Antibody Fv design against a Bacteroidales STAS domain-containing protein

The target is a STAS domain-containing protein from Bacteroidales, or possibly one domain of it.

Target sequence: MRIIRMRRVPFIDSTGIHNLTNLCRRSQKEKITVILSGVNPKVHATLVQADFYTLLGEENICPHINVALERAKEILEKKKVRKSSAKH

Starting Fv: VH: QVQLVQSGAEVKKPGASVKLSCKASGYNSLNYYIHWVRQAPGQSLEWLGWIKFSDGVTQYSQKFQDRVTITRDTSARTSYMELSSLRSGDTAVYFCAREDLNVDTRALDYWGKGTLVTVSS VL: DIQMTQSPDSLAVSLGERATINCKSSQSLLDENEEDSVLAWYQQKPGQPPKVLIYWASTRMSGVPDRFSASGSGTDFTLTISSLQAADVAVYYCHQSLSSPTTFGQGTKVEIK

Predicted structure:
Amino acid sequence: MRIIRMRRVPFIDSTGIHNLTNLCRRSQKEKITVILSGVNPKVHATLVQADFYTLLGEENICPHINVALERAKEILEKKKVRKSSAKH
Amino acid sequence: QVQLVQSGAEVKKPGASVKLSCKASGYNSLNYYIHWVRQAPGQSLEWLGWIKFSDGVTQYSQKFQDRVTITRDTSARTSYMELSSLRSGDTAVYFCAREDLNVDTRALDYWGKGTLVTVSS
Amino acid sequence: DIQMTQSPDSLAVSLGERATINCKSSQSLLDENEEDSVLAWYQQKPGQPPKVLIYWASTRMSGVPDRFSASGSGTDFTLTISSLQAADVAVYYCHQSLSSPTTFGQGTKVEIK
Repeated sequence: MRIIRMRRVPFIDSTGIHNLTNLCRRSQKEKITVILSGVNPKVHATLVQADFYTLLGEENICPHINVALERAKEILEKKKVRKSSAKH
Repeated sequence: QVQLVQSGAEVKKPGASVKLSCKASGYNSLNYYIHWVRQAPGQSLEWLGWIKFSDGVTQYSQKFQDRVTITRDTSARTSYMELSSLRSGDTAVYFCAREDLNVDTRALDYWGKGTLVTVSS
Repeated sequence: DIQMTQSPDSLAVSLGERATINCKSSQSLLDENEEDSVLAWYQQKPGQPPKVLIYWASTRMSGVPDRFSASGSGTDFTLTISSLQAADVAVYYCHQSLSSPTTFGQGTKVEIK
């Protein structure tokens, strides 16, 4: 599980998009869910153009840390249920 | 172009109920709150509640929780607000407004034009 | 509930002059996790819905003219119109989204003197 706080990111250029995309893809290969938090409207527009809704899912692009933490709790509860079911 | 289209004006008698609609268009995400906010003539804005459009979870103002119900129909991209046991103090313009859950504004960035509800005997 | 109190209730300002609107909250609006105050400013012209001008206490929404600025933190906030224009005649509201229920100030009516 990885929460990336973007509250202090006023804009993101093509290099930033490339690096963030690679981080997300590496995390997916390792089965680590990435959640973005605090994306301002300008950065959000750039992420949409870079297809981040397909890459992360819209529920993993959160407005602020409290929503991101609730999303993280939901993901962890789903892993507990799957792990409990698989014991037998 | 994000747009919230609200239903037309209503005239009701005390004790009746009213159900208003708010149709969202112009974006593909379901990841937003629709807030319902009213404004009595010459008065400030008063929050009634919100619905999270993606899963239907609601939060209501404690003042209104016994009389307000907010729902949505995802296929129609429409939120509904029903206010029961109407009284003259419920005469107001009722707005719907969006809070985008993918951006960090924590503000109501798009508003409908409002629906006037008049409660009179 | 967090109460929001604006001052003045109404304000008459000459064209081209500065208008200043104050807003006070009954509790701090600081979100300590984000290190910023959860306060927005809205403009409402007659017969129209409100329009958001400012979010996070001081950040202008896209398309809002530079003559609108805002400052403040915690419990004390200010909206300033540096050079009033005819199009700025409206009622202005502050709004907190830190805690439920989200609440608005009573409004400040701005008119041309």

The site comprises strand residues R5 and S37, helix residues P41, H44, Y53, I65 and N66, and loop residues R7, R8, G38 to N40, E58 and I61 to H64. Target residues have no prefix, while binder residues carry H: for the heavy chain or L: for the light chain, numbered sequentially along each. Every structure and binding outcome here is computed rather than measured. Each variant is made from, and compared with, the baseline, meaning the best design so far.

1. The predicted binding call for H:S29G, H:L101A and L:Y55R is a large loss. In the baseline, H:S29 in CDR-H1 hydrogen-bonds to E58, H:L101 in CDR-H3 grazes I61 to P63, and framework residue L:Y55 rests against P41. The variant cannot be placed reliably on the target, so its contacts are unknown and no single mutation can be blamed.

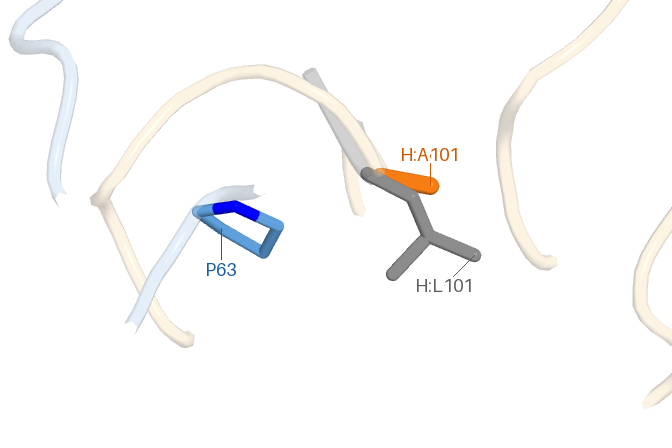
H:L101A near P63, with the old side chain in gray, the new one in orange and the target in blue. These views use one predicted model apiece and draw its polar contacts as dashes; some don't hold up in repeat predictions, and the text doesn't count them.

2. The computed read on L:N33L is a probable gain in affinity. Both residues at this CDR-L1 position lie against I65 and hydrogen-bond to R5 through their backbone, but leucine plausibly suits the nonpolar I65 better. Elsewhere, L:D31 gains a hydrogen bond to N66, while the L:E35 salt bridge to R8 and the L:Y55 contact with P41 disappear. The mutation is carried forward.

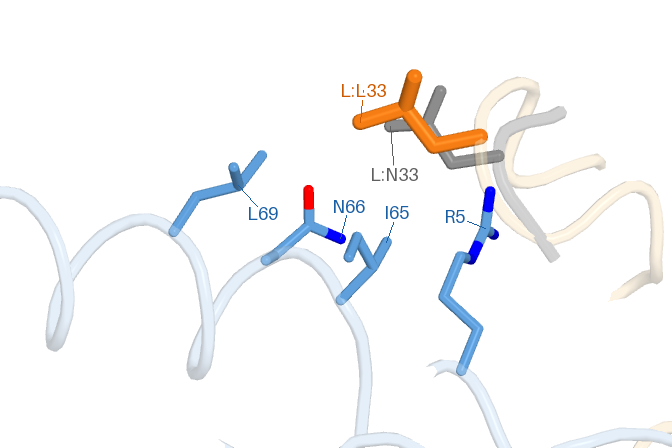
L:N33L with R5, I65, N66 and L69.

3. Following H:R106K, the target is predicted to be bound far worse than by the baseline. Lysine sits against H64 just as this CDR-H3 arginine does. L:D31 loses its bond to N66, and the L:E34 backbone gains one to R7. These small shifts do not explain so large a drop.

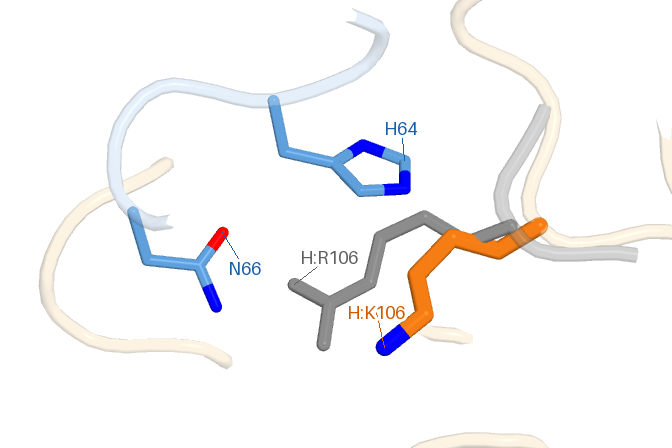
H:R106K beside H64 and N66.

4. The modelled interface for H:D100H is likely better than the baseline's. Aspartate at this CDR-H3 position only brushes P63, whereas histidine also reaches lightly to H44 and Y53, and L:Y55 returns to P41. A largely neutral ring may suit these aromatic neighbours better than a carboxylate. This variant becomes the baseline.

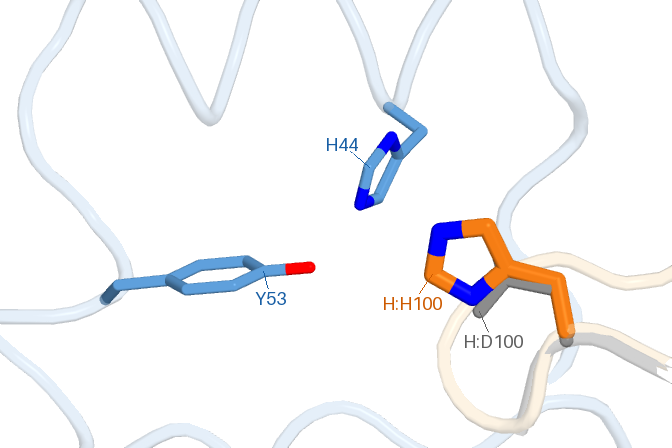
H:D100H with H44 and Y53.

5. For H:N102L, L:L33D and L:E35D, the predicted call is a loss of binding. H:N102 in CDR-H3 hydrogen-bonds to Y53 and the backbones of E58 and I61. Leucine contacts H44, E58 and I61, but its side chain cannot form those bonds. L:D33 trades packing against I65 for a hydrogen bond to N66, and L:D35, like the glutamate, only skims R8. New bonds from H:N31 to E58 and H:H100 to H44 apparently do not compensate.

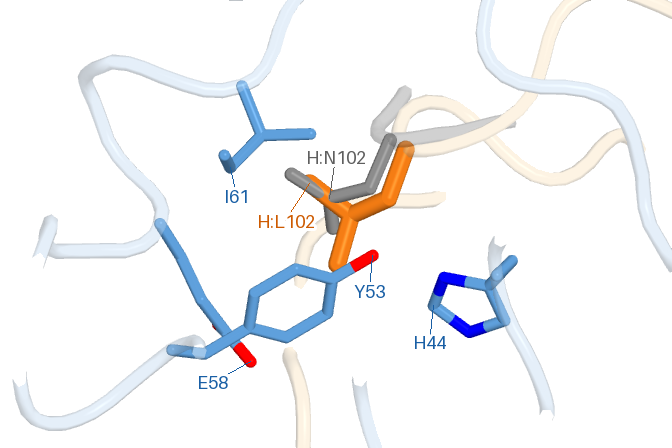
H:N102L among H44, Y53, E58 and I61.

6. H:N102R, H:V103E and L:D36N read as a probable large loss in predicted affinity. They replace the hydrogen-bonding asparagine, a valine lying against P41 and H44, and a CDR-L1 aspartate paired with R7. No dependable binding arrangement emerges. Bulky, charged residues may fit this stretch of CDR-H3 poorly, though the three effects cannot be separated.

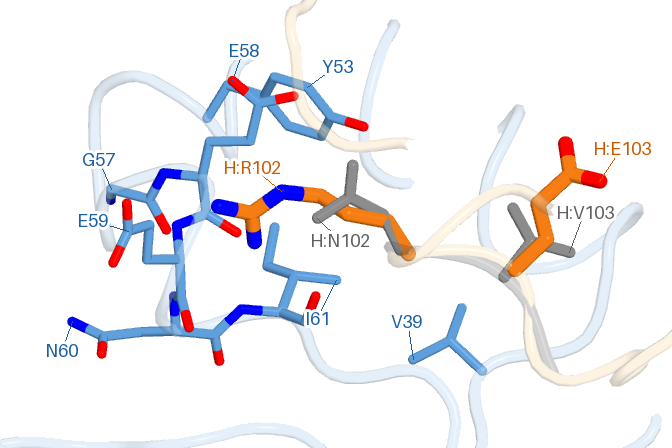
H:N102R and H:V103E, laid onto the earlier design's pose, with V39, Y53 and G57 to I61.

7. With H:H100R, L:D31S and L:Y55F, the target is expected to be bound much more weakly than by the baseline. The original residues supply, respectively, light contact with H44, Y53 and P63, a hydrogen bond to N66, and packing against P41. The variant's placement is too uncertain to show which change matters.

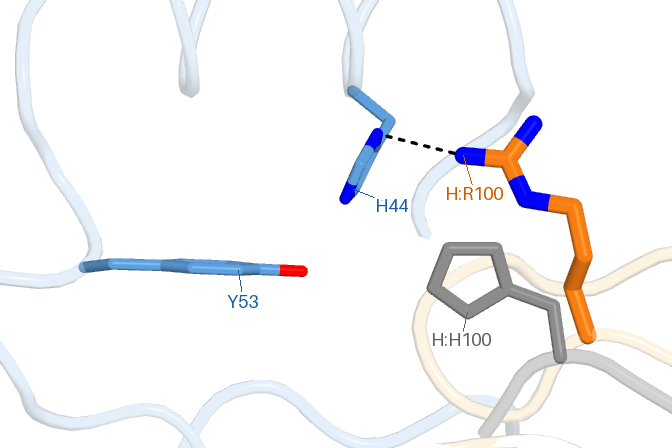
H:H100R near H44 and Y53.

8. The computed interface for L:E34Y is likely far worse than the baseline's. This CDR-L1 glutamate forms salt bridges with R5 and R7 and hydrogen-bonds to the I65 backbone, while its own backbone bonds to R8. Tyrosine yields no trustworthy complex, suggesting that a large neutral ring cannot replace a carboxylate beside these arginines.

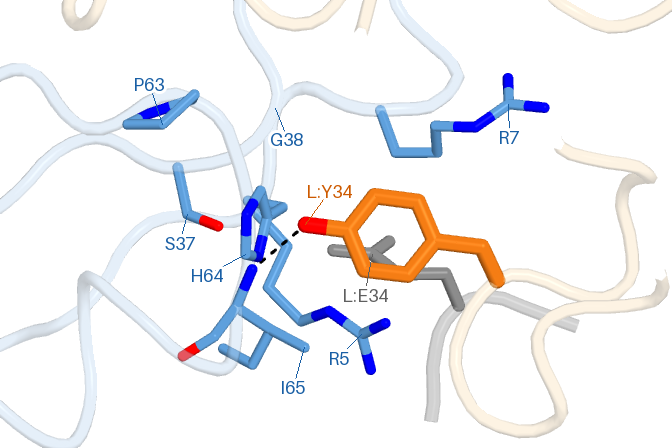
L:E34Y with R5, R7, S37, G38 and P63 to I65.

9. The predicted binding call for H:R106P is essentially no change. Proline gives up the contact with H64, L:E34 loses its backbone bond to R8, and L:Y55 leaves P41. The arginine's packing thus appears dispensable, which makes the lysine result harder to explain. The baseline keeps H:R106.

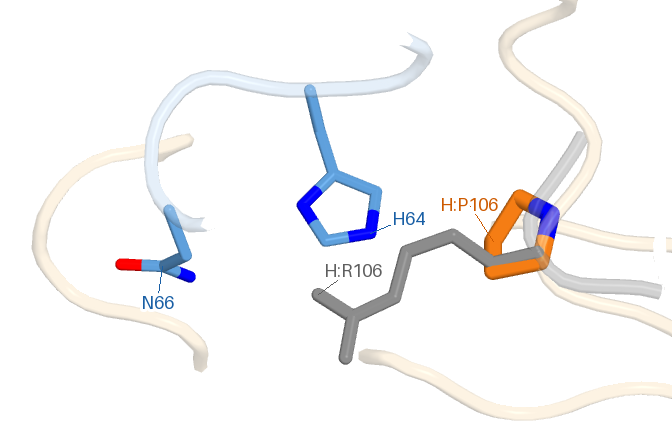
H:R106P beside H64 and N66.

10. The computed read on H:N31H, L:E34I and L:W56D is probably a steep fall in affinity. In the baseline, H:N31 touches E58, L:E34 pairs with R5 and R7, and L:W56 in CDR-L2 lies against R7. The variant has no reliable placement. Losing the glutamate could be enough, as variant 8 suggests, but the other mutations may contribute.

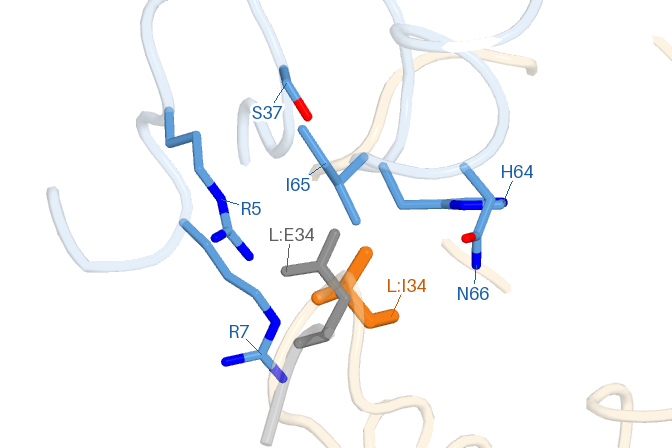
L:E34I, laid onto the earlier design's pose, with R5, R7, S37 and H64 to N66.

11. Following H:E99Q, H:D104N and L:S58D, the target is predicted to be bound better than by the baseline. H:N104 in CDR-H3 gives up the aspartate's salt bridge to R7 and its contact with P63, but keeps the backbone-to-backbone bond with V39. It adds a hydrogen bond to the G38 backbone and packing against V39 and N40. H:V103 and L:Y55 both leave P41. The amide may fit this loop better, but the other two mutations could act indirectly, although neither position holds a steady target contact before or after. All three are kept.

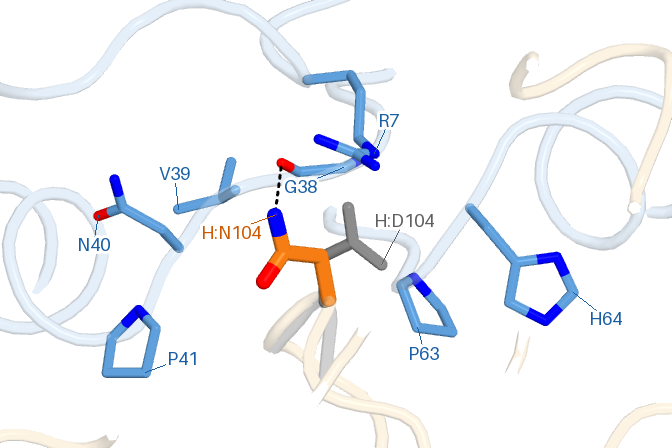
H:D104N with R7, G38 to P41, P63 and H64.

12. The modelled interface for L:D36G is likely much poorer than the baseline's. Aspartate lies against R7 and forms a salt bridge with it, whereas glycine hardly reaches it. H:N104 also loses its bond to G38 and its packing against V39 and N40. Either loss may matter, and a restored salt bridge from L:E35 to R8 does not make up the difference.

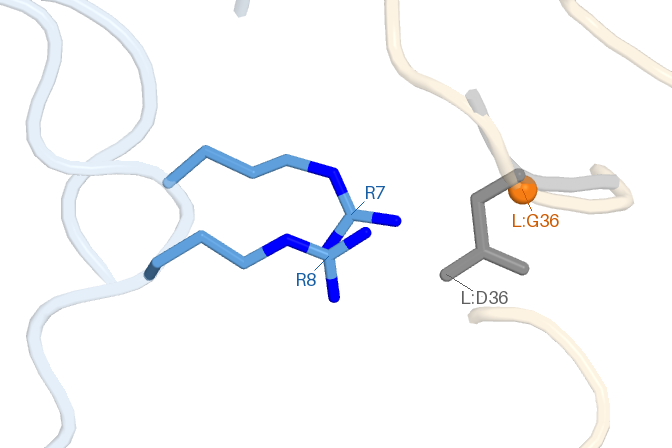
L:D36G near R7 and R8.

13. For H:N104Y, the predicted call is a large loss of binding. Tyrosine keeps the backbone bond to V39, hydrogen-bonds to R7 and reaches H64, but drops the bond to G38 and the packing against V39 and N40. L:D36 and L:W56 no longer pack against R7, suggesting that the ring crowds its neighbours.

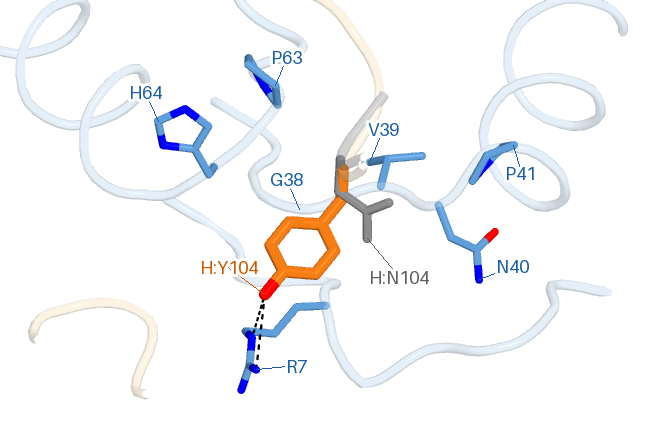
H:N104Y with R7, G38 to P41, P63 and H64.

14. H:S29Q, H:L30I and L:L33F read as a probable sharp drop in computed affinity. H:Q29 exchanges the serine's hydrogen bond to E58 for packing against Y53 and E58. H:I30 bonds through its backbone to E58, which the leucine only grazes, and L:F33 adds N66 to its R5 and I65 contacts. H:N104 again loosens its hold on G38 to N40, which may outweigh these additions.

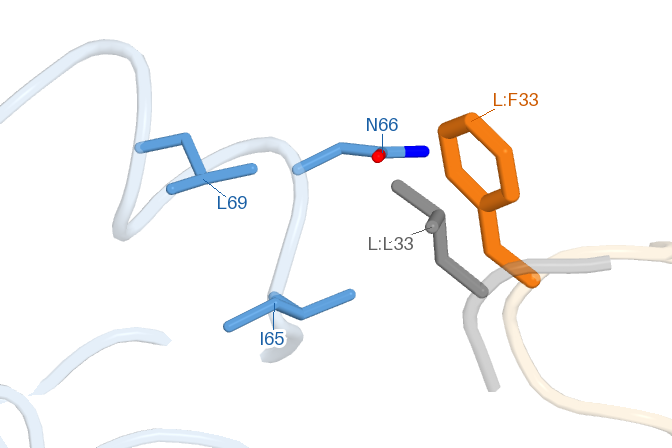
L:L33F with I65, N66 and L69.

15. After H:T105F, the target is expected to be bound far less well than by the baseline. Both residues at this CDR-H3 position rest on P41, and H:V103 regains contact there. However, H:N104 loses its packing against V39 and N40, so the larger side chain may push its neighbour out of place.

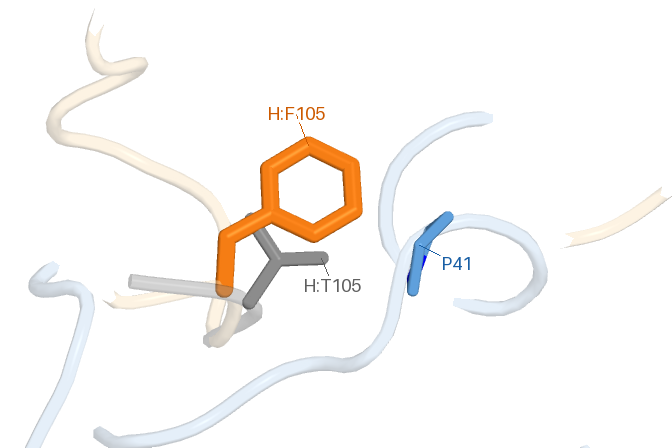
H:T105F beside P41.

16. The predicted interface for H:S29R, H:R106T and L:D36G is likely better than the baseline's. H:R29 replaces a hydrogen bond to E58 with a salt bridge and lies against Y53 and E58. H:T106 lets go of H64, and L:G36 loses the salt bridge to R7. L:D31 now bonds to H64, while L:E34 swaps its R7 salt bridge for a backbone hydrogen bond. Since L:D36G alone is strongly unfavorable, one or both heavy-chain mutations appear to offset or remove its cost. All three are carried forward.

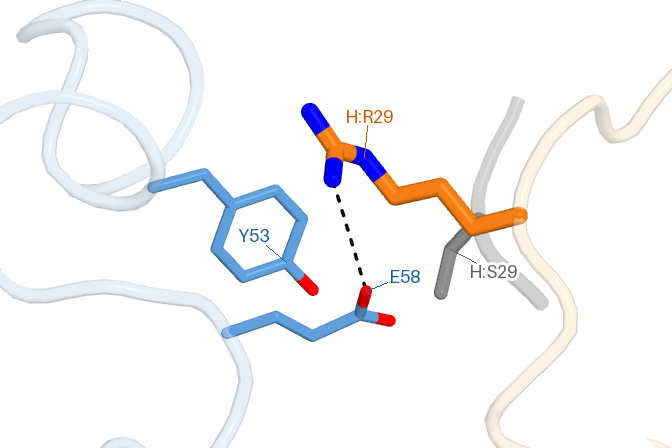
H:S29R with Y53 and E58.

17. The predicted binding call for H:R29L is a large loss. Leucine keeps neither the salt bridge to E58 nor any steady target contact. Across the interface, the L:E34 salt bridge moves from R5 to R7, and L:D31 shifts from H64 to N66. This single mutation suggests that the arginine's charge and reach matter, and the baseline retains it.

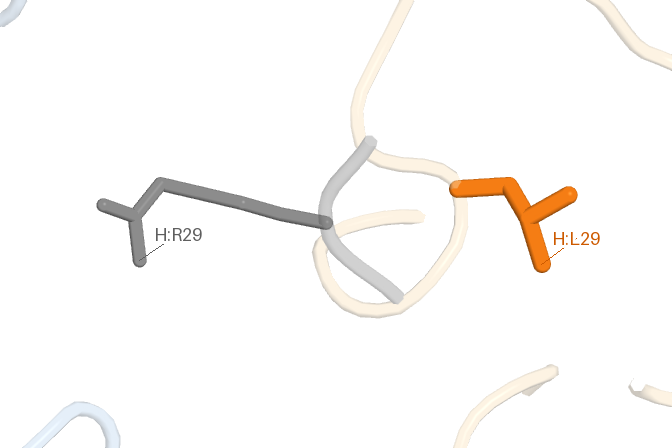
H:R29L, with the old binder laid onto the new pose and no target residue close enough to draw.

The best design is variant 16, which has a confidently modelled interface and is predicted to bind far better than the starting Fv. It carries H:S29R, H:E99Q, H:D100H, H:D104N, H:R106T, L:N33L, L:D36G and L:S58D.

Final Fv: VH: QVQLVQSGAEVKKPGASVKLSCKASGYNRLNYYIHWVRQAPGQSLEWLGWIKFSDGVTQYSQKFQDRVTITRDTSARTSYMELSSLRSGDTAVYFCARQHLNVNTTALDYWGKGTLVTVSS VL: DIQMTQSPDSLAVSLGERATINCKSSQSLLDELEEGSVLAWYQQKPGQPPKVLIYWADTRMSGVPDRFSASGSGTDFTLTISSLQAADVAVYYCHQSLSSPTTFGQGTKVEIK

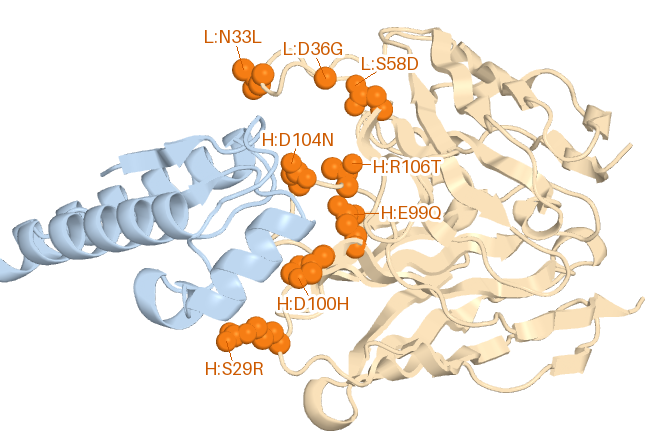
The final complex, with the target in pale blue, the binder in pale orange and side chains that differ from the start as orange spheres.

The predictions favor a binder whose CDR-H3 meets the target's backbone with compact polar side chains. H:N102 bonds to the E58 and I61 backbones as well as Y53, and H:N104 fits along G38 to N40. Around them, H:H100 and H:V103 cover H44, and the small H:T105 covers P41. On either side, the predictions favor complementary charges, with H:R29 facing E58 and L:E34 beside R5 and R7. A medium-sized nonpolar residue, L:L33, suits I65. The aromatic L:Y55 and L:W56 lie against P41 and R7, though neither is tested alone.

The predictions disfavor large rings in place of H:N104 or H:T105, and uncharged, hydrophobic replacements for L:E34 or H:R29. Several of the large losses share a weakened fit of H:N104, even when new contacts appear elsewhere. H:R106 can give way to proline, or to threonine in combination, but lysine is disfavored despite its similar charge. Removing the L:D36 side chain is tolerated only alongside H:S29R and H:R106T among the variants tried.